# Nanobody substitutions against a bacterial translation initiation factor

The target was a bacterial translation initiation factor, possibly a single domain of it.

Target sequence: MKPSKNNSSIVYSTDPDFKPEEEPSEQPVYTKSHELRLSLDRKQRAGKSVTIIEGFREPIEDIEALAKKLKSKCATGGTIKNRVIEIQGDHRAKIEAELTSLGYKVKRVGG

Starting nanobody binder, numbered sequentially along the chain: QVQLVESGGGPVEAGGSLRLSCAASGRTSDIQAIAWFRQAPGKEREFLSVLLLLSDRTSIADSVKGRFTMSRDPAKITVYLQMNGLKPEDTAVYYCAATRLLAVTPSEFEEKADDWGQGTQVTVSS

Computed backbone of the complex, before any changes:
């Protein structure tokens, strides 16, 4: 029972050069994004900014739950638009730390 | 820093039901998921179910789907595994485990689990 014990997500069929092993590989117990993109959007007025988190593949219920947690952690408002979380203010460091603690790989985009 | 205590195991006749509890105490605020596993003598640990505390979504392994369900007490970090239609092959030590990381697969959950209970024995006769 040897090769199926690595920690990777299920790998869908590819083009193996050798005989494929028997039917694989562990199925995921739920859908989770591997990598999220984190950026800052600066609004035109009064120097307001919005921290943007995108790249979610999870069901909307999980995104909503995460957004609620992030709003609480940052003590600010926020919303979800089109599967993107928007948190008022520049909270990139705190949000990145929280997402990383949850197991997401986080890519900062922009500056 | 988290203690997990399983309870509710014991002997039961085939076809019967049990409800297992997993009570978490200590620094529970960062727990993201709690899962149930079981291990029969001479076998590898088998994933049974997981509950995501942030969203309350659950996932149940195919081998027990339809017979086992997972739930939690909304007021505290106590999760339950309701086991119906028990069979002798369900005889095992049942463990709960908790993680601060979201995991995607049973093996990833087992690897990333931060805390495990000591287990509760379920013995299904006949």
């Amino acid at each position: 029972m040897k090769p199926s014990k690595n920690n990777s997500s299920i790998v869908y069929s590819t083009d193996p050069d050798f005989k494929p092993e028997e039917e694989p590989s562990e199925q995921p117990v739920y859908t989770k994004s591997h990598e999220l993109r984190l950026s800052l959007d600066r609004k035109q007025r009064a120097g307001k900014s919005v921290t943007i988190i995108e790249g979610f593949r999870e069901p909307i219920e999980d995104i909503e739950a995460l957004a609620k947690k992030l709003k609480s952690k940052c003590a600010t408002g926020g919303t979800i638009k089109n599967r993107v979380i928007e948190i008022q203010g520049d909270h990139r460091a705190k949000i990145e730390a929280e997402l990383t603690s949850l197991g997401y790989k986080v890519k900062r985009v922009g500056g | 820093q988290v203690q997990l205590v399983e309870s509710g195991g014991g002997p039961v006749e085939a076809g019967g039901s049990l409800r297992l509890s997993c009570a978490a105490s200590g620094r529970t605020s960062d727990i993201q998921a709690i899962a149930w596993f079981r291990q029969a003598p001479g076998k590898e640990r088998e994933f049974l179910s997981v509950l995501l505390l942030l969203s309350d979504r659950t996932s149940i392994a195919d081998s027990v789907k339809g017979r086992f369900t997972m739930s939690r007490d909304p007021a505290k970090i106590t999760v339950y595994l309701q086991m119906n239609g028990l069979k002798p092959e369900d005889t095992a030590v049942y463990y709960c485990a908790a993680t601060r990381l979201l995991a995607v697969t049973p093996s990833e959950f087992e690897e990333k689990a931060d805390d495990w209970g000591q287990g509760t024995q379920v013995t299904v006769s006949s």

The structures and binding effects described here were predicted by computation, not measured, and are best read as informed estimates.

## CDR2 at the target helix, with CDR3 position 102

The first mutant carried L54I in the binder's CDR2, where the leucine had packed against target helix residues A65, L66 and K69. The substitution was predicted to be harmful, and the starting design was kept. No reliable pose emerged. Isoleucine is as hydrophobic as leucine but branches closer to the backbone, which suggested that shape mattered here.

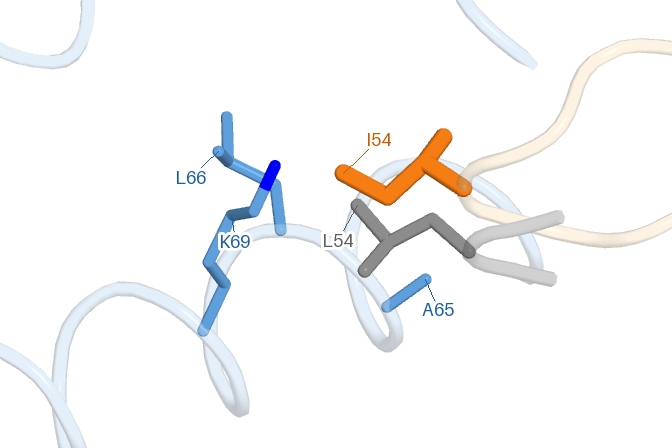
L54I near target A65, L66 and K69, with the old side chain in gray, the new one in orange and target residues in blue. These views use one predicted model apiece and draw its polar contacts as dashes; a bond that most other predictions lack is treated as absent in the text.

L54F was next combined with L102F in CDR3. Binder L54 had lain on the helix, while binder L102 had touched target K32 and formed a backbone hydrogen bond with target L102. The calculation disfavored the pair. The complex could not be placed with confidence; either aromatic ring may have been too bulky, but their effects could not be separated.

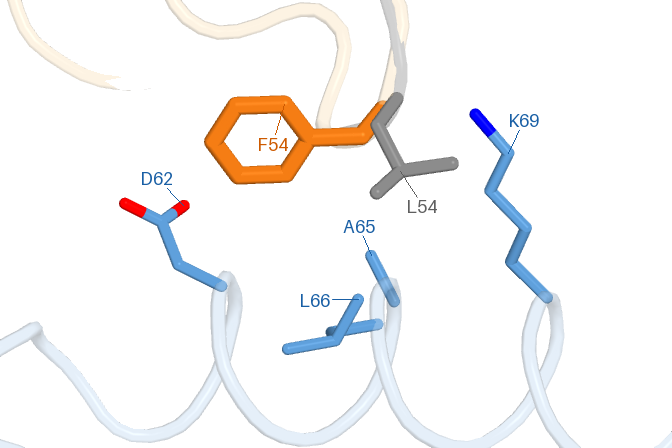
L54F, laid onto the earlier pose, with target D62, A65, L66 and K69.

Another mutant joined R57Y to L102D. In CDR2, R57 had rested on target P59 and D62 and formed a salt bridge with the latter; binder L102 had contacted target K32 and L102. The modelled interaction became much weaker, so both were discarded. No dependable pose was found. Losing a charge pair and placing a carboxylate near a hydrophobic target patch were both plausible causes.

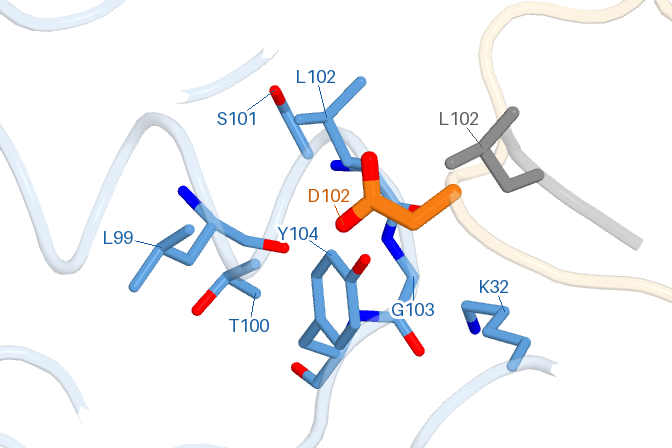
L102D, laid onto the earlier pose, with target K32 and the stretch from L99 to Y104.

## CDR3 along the target loop from E26 to S33

T105D replaced a CDR3 threonine that had packed against target E26 and hydrogen-bonded to it. It was predicted to boost binding, and this mutant became the best design so far. The pose shifted, and D105 formed a salt bridge with target K32. Binder L102 left K32 to pack on target L102, while binder A103 gained a backbone hydrogen bond to that leucine and contact with target G103. Binder F47 and S59 lost their contacts with target V29. The benefit may have come from the overall repositioning as much as from the new charge pair.

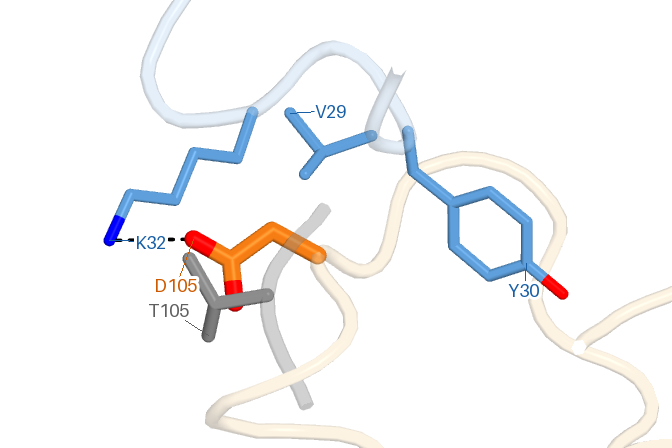
T105D with target V29, Y30 and K32, the old binder laid onto the new pose.

E108D shortened a CDR3 glutamate that had only grazed target K32. The change was predicted to be harmless but brought no gain, and E108 was retained. The pose moved, and D108 had no persistent target contact, consistent with a peripheral position where either acid would serve.

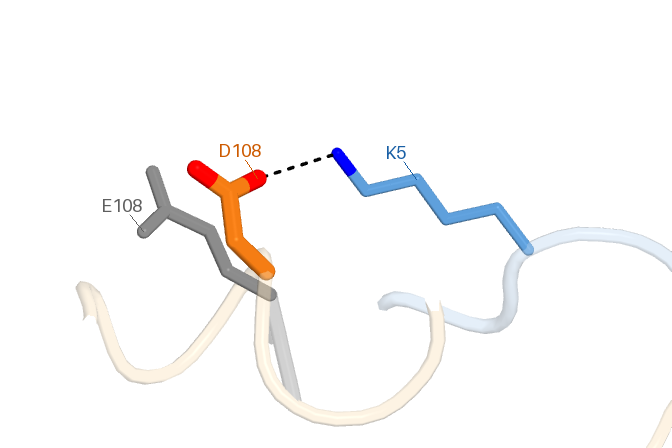
E108D with target K5, the old binder laid onto the new pose.

A103Y enlarged the CDR3 alanine that sat against target G103 and Y104 and shared a backbone hydrogen bond with target L102. The modelled interaction weakened. In a shifted pose, the tyrosine kept the hydrogen bond but packed on target Y30 instead. The ring probably could not fit where the methyl group had nestled.

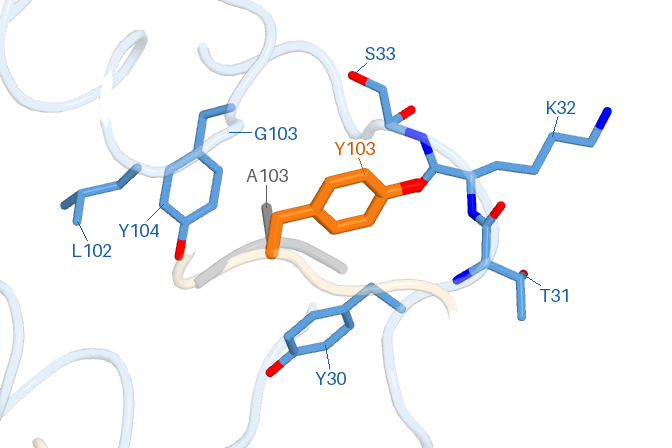
A103Y with target Y30 to S33 and L102 to Y104.

F109K altered a CDR3 residue with no steady contact with the target. It was predicted to diminish binding sharply. No trustworthy pose remained, and direct contacts did not explain the result. The phenylalanine may have supported the loop from within, a role poorly suited to a charged lysine.

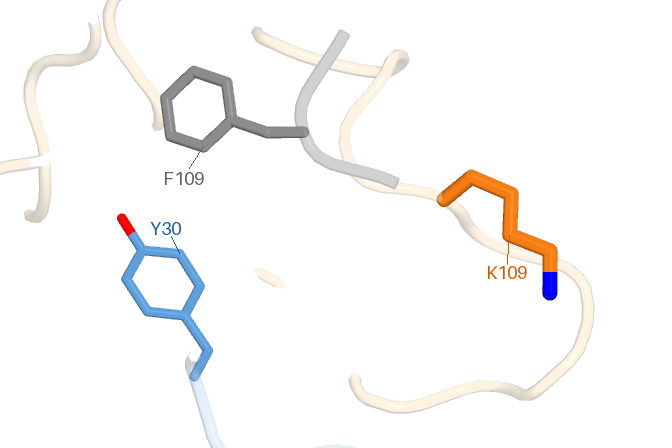
F109K, laid onto the earlier pose, with target Y30.

D105E lengthened the binder aspartate that had formed the salt bridge with target K32. The calculation was indifferent to it, and D105 stayed. The glutamate packed against target T31 and K32 without a salt bridge, suggesting that this particular bond was not essential.

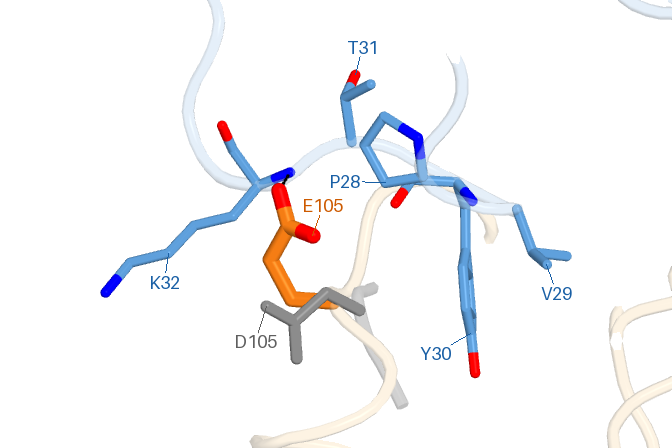
D105E with target P28 to K32.

## The surfaces around target Y30 and L102

A33L in CDR1 and L52I in CDR2 were made together. A33 had made no lasting target contact, and L52 had only brushed target D62. The pair was favored by the calculation, and both joined T105D in the best design so far. L33 packed against target Y30, while I52 lightly touched Y30 and D62. Extra hydrophobic cover for the tyrosine ring was a likely explanation, although neither substitution was tested alone.

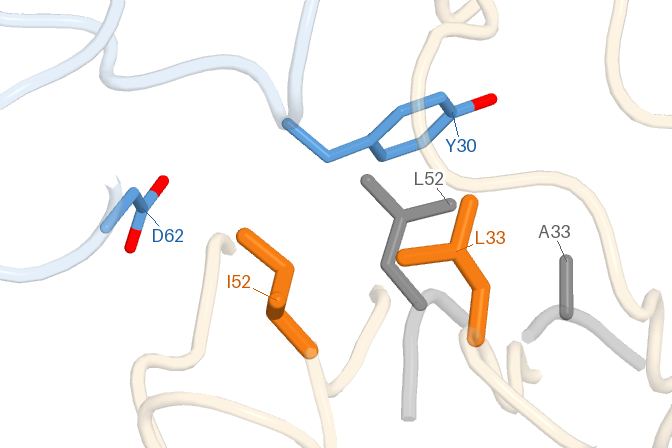
A33L and L52I with target Y30 and D62.

L101P changed the CDR3 leucine that packed against target L102. It was predicted to be very harmful. Proline made only glancing contact with target L102 and G103, and a new contact between binder V50 and target P28 did not compensate. The mutant probably suffered from lost hydrophobic packing, and perhaps also from a constrained backbone.

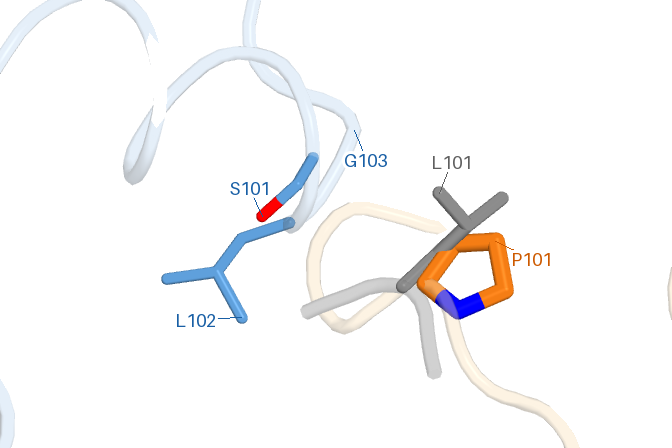
L101P with target S101, L102 and G103.

L101N put a polar amide in place of the same leucine and its contact with target L102. Here the modelled interaction became weaker. Asparagine scarcely reached target L102 and G103, and a salt bridge between binder framework K65 and target E26 disappeared. Because asparagine leaves the backbone flexible, the result pointed to a need for the leucine side chain itself.

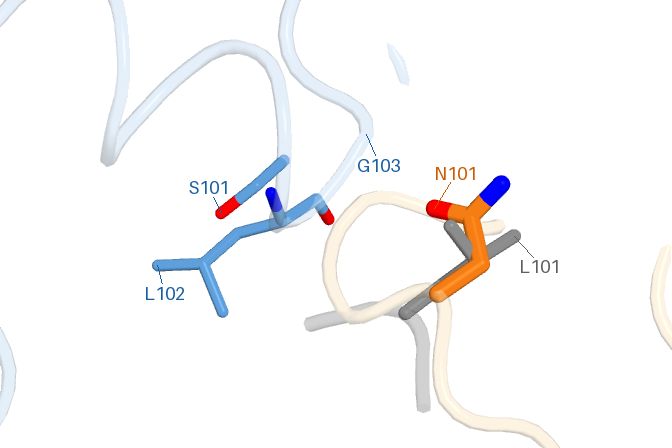
L101N with target S101, L102 and G103.

L101T was then paired with A103Y, altering both the binder's packing on target L102 and its close approach to target G103 and Y104. The calculation strongly disfavored this mutant. T101 touched target L102 and G103, while Y103 lay against target Y30 and Y104 without the backbone hydrogen bond. The tyrosine had already been unfavorable alone in an earlier design, so the threonine's share was uncertain.

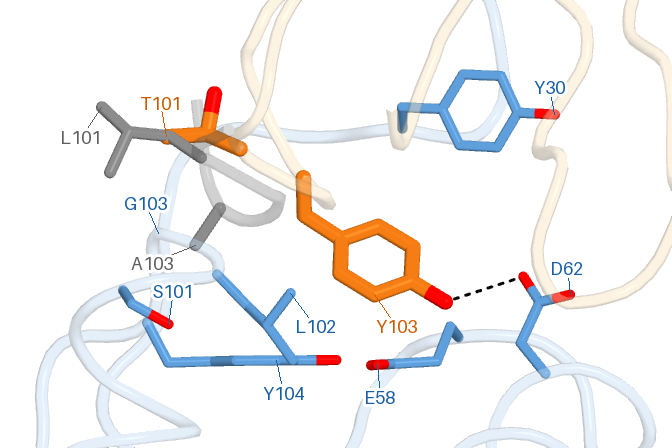
L101T and A103Y with target Y30, D62 and S101 to Y104.

## CDR2 and the neighboring loops

L54H introduced a polar ring where the binder leucine had spanned target A65, L66 and K69. A large loss of binding was predicted. The pose shifted, the histidine retained only the A65 contact, and binder K65 lost its salt bridge to target E26. Together with the isoleucine result, this implied that the helix surface suited both the shape and the hydrophobicity of leucine.

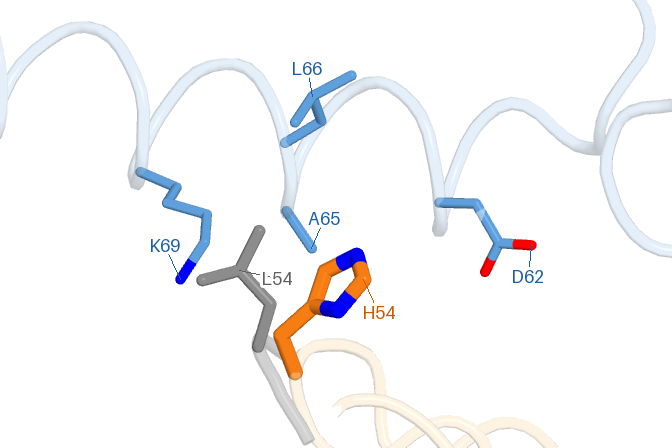
L54H with target D62, A65, L66 and K69.

The next mutant combined S59R and A103L. Binder S59, in CDR2, had been marginally in contact with target P28, and A103 had sat against target G103 and Y104. The modelled interaction was far weaker. R59 packed on target P28, and L103 kept its backbone hydrogen bond while touching target H34 and Y104 but no longer G103. Crowding at binder position 103 would agree with the tyrosine mutants, though the arginine could also have contributed.

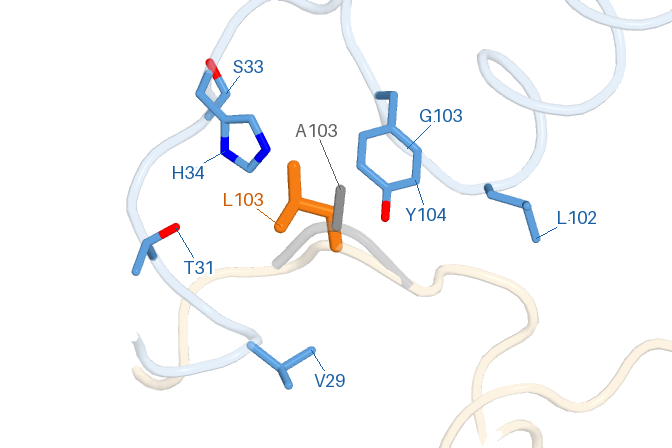
A103L with target V29, T31, S33, H34 and L102 to Y104.

L33V and E108Y together changed the CDR1 leucine resting on target Y30 and a CDR3 glutamate with no regular target partner. They were predicted to diminish binding. Neither new side chain contacted the target steadily, although binder F47 gained contact with target P28. Valine was apparently too short to reach Y30, but the loss could not be assigned to it alone.

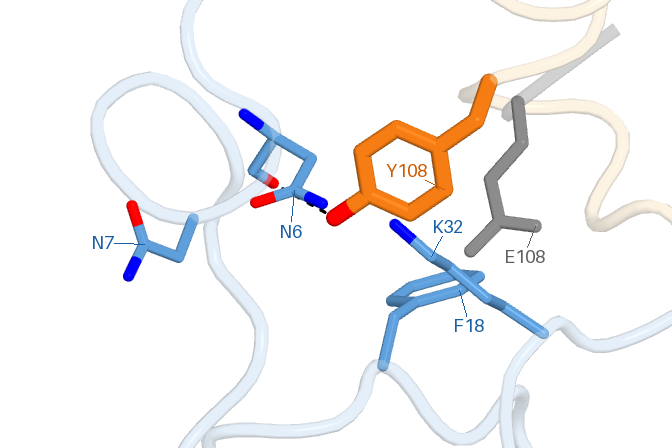
E108Y with target N6, N7, F18 and K32, the old binder laid onto the new pose.

E108Y was also made by itself, again replacing a glutamate that lacked steady target contact. This too was predicted to be harmful. The tyrosine packed on target K32 and binder I52 gained contact with target V29, so the contacts did not account for the outcome. An acid may simply have been preferable near the lysine. The cost of L33V remained unresolved.

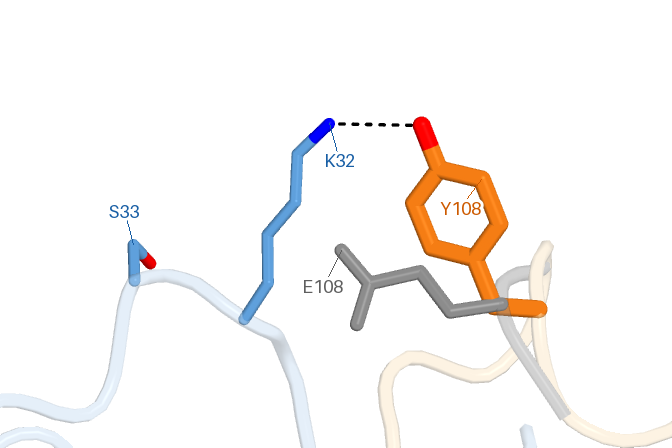
E108Y with target K32 and S33.

R57N removed the CDR2 arginine that had packed on target P59 and paired with the charge of target D62. Predicted binding was essentially unchanged, and R57 was kept. Asparagine hydrogen-bonded to D62, and binder D105 gained a hydrogen bond to the backbone of target K32. Binder L54 lost contact with target A65 and L66, and binder K65 with target E26. The new polar bonds may have offset these losses.

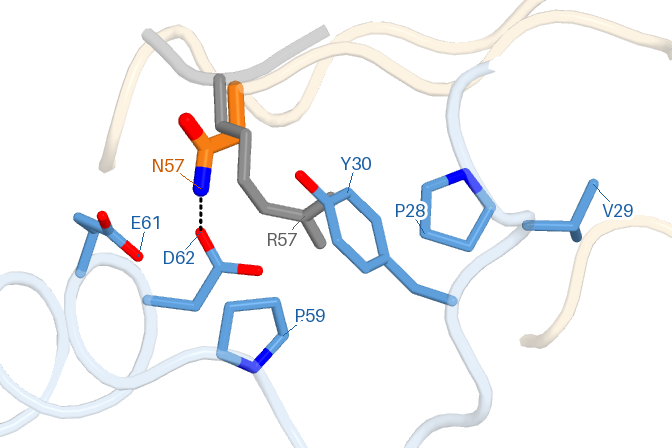
R57N with target P28 to Y30, P59, E61 and D62.

## CDR3 between the target loops

A103G was combined with D105L. The binder alanine had engaged target L102, G103 and Y104, whereas the aspartate by now only skimmed target Y30 to S33. The pair was disfavored by the calculation. In a shifted pose, G103 of the binder lost its backbone hydrogen bond and lightly touched target V29 to T31, while L105 packed on target K32. Binder V50 gained target P28, but binder L101 lost target L102 and binder K65 lost target E26. Glycine may have loosened the loop, though the leucine's effect was not isolated.

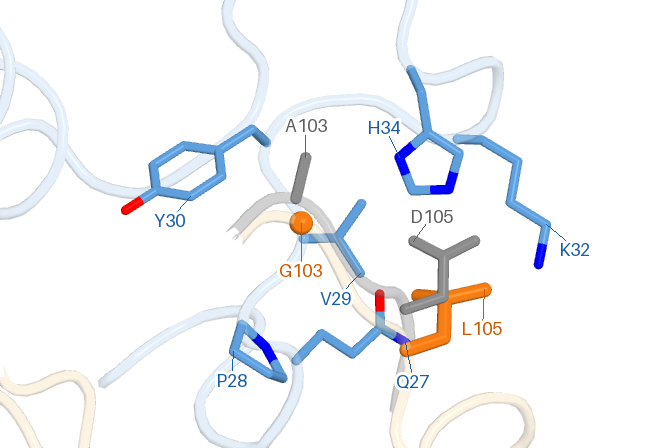
A103G and D105L with target Q27 to Y30, K32 and H34, the old binder laid onto the new pose.

D105T restored the original threonine in place of the aspartate lying loosely along target Y30 to S33. The reversion was predicted to be neutral, and D105 was retained. Threonine grazed target Y30 to K32, and the bridge from binder K65 to target E26 was lost. The aspartate's earlier advantage seemed to depend on context, having faded once A33L and L52I were present.

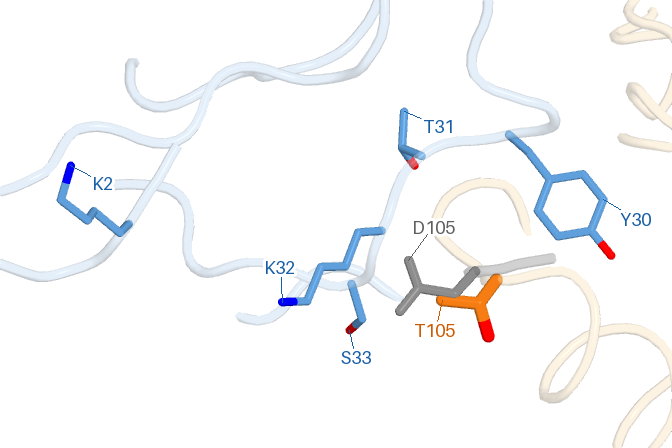
D105T with target K2 and Y30 to S33.

## The interface as a whole

The best design overall carried A33L, L52I and T105D. It was predicted to bind far better than the starting nanobody, with moderate confidence in the modelled interface.

Final sequence: QVQLVESGGGPVEAGGSLRLSCAASGRTSDIQLIAWFRQAPGKEREFLSVLILLSDRTSIADSVKGRFTMSRDPAKITVYLQMNGLKPEDTAVYYCAATRLLAVDPSEFEEKADDWGQGTQVTVSS

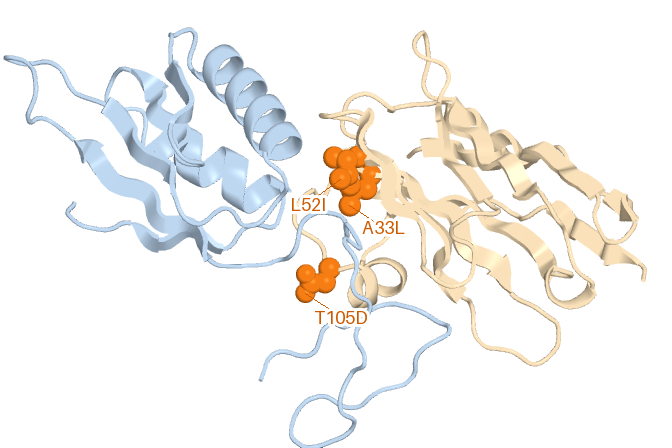
The whole final complex, with the target in pale blue, the binder in pale orange and side chains that differ from the start as orange spheres.

The predictions favored hydrophobic side chains of closely matched shape at three sites. Binder L54 covered target A65, L66 and K69. Binder Q32, L101 and L102 gathered around target L102, whose backbone was hydrogen-bonded by binder L102 and A103. Binder L33, V50 and P106 packed on target Y30, with L33 favored in combination with I52. Leucine was preferred at binder positions 54 and 101, and the small alanine at 103.

Polar positions were more forgiving in the calculation. Target D62 was engaged by binder S55 and by either arginine or asparagine at 57. Binder position 105 accepted aspartate, glutamate or threonine, depending on the background, and the salt bridge from binder K65 to target E26 appeared dispensable. The predictions argued against isoleucine or histidine at binder position 54, proline or polar residues at 101, bulk at 103, tyrosine in place of the acid at 108, and lysine in place of F109, even though that phenylalanine made no steady contact with the target.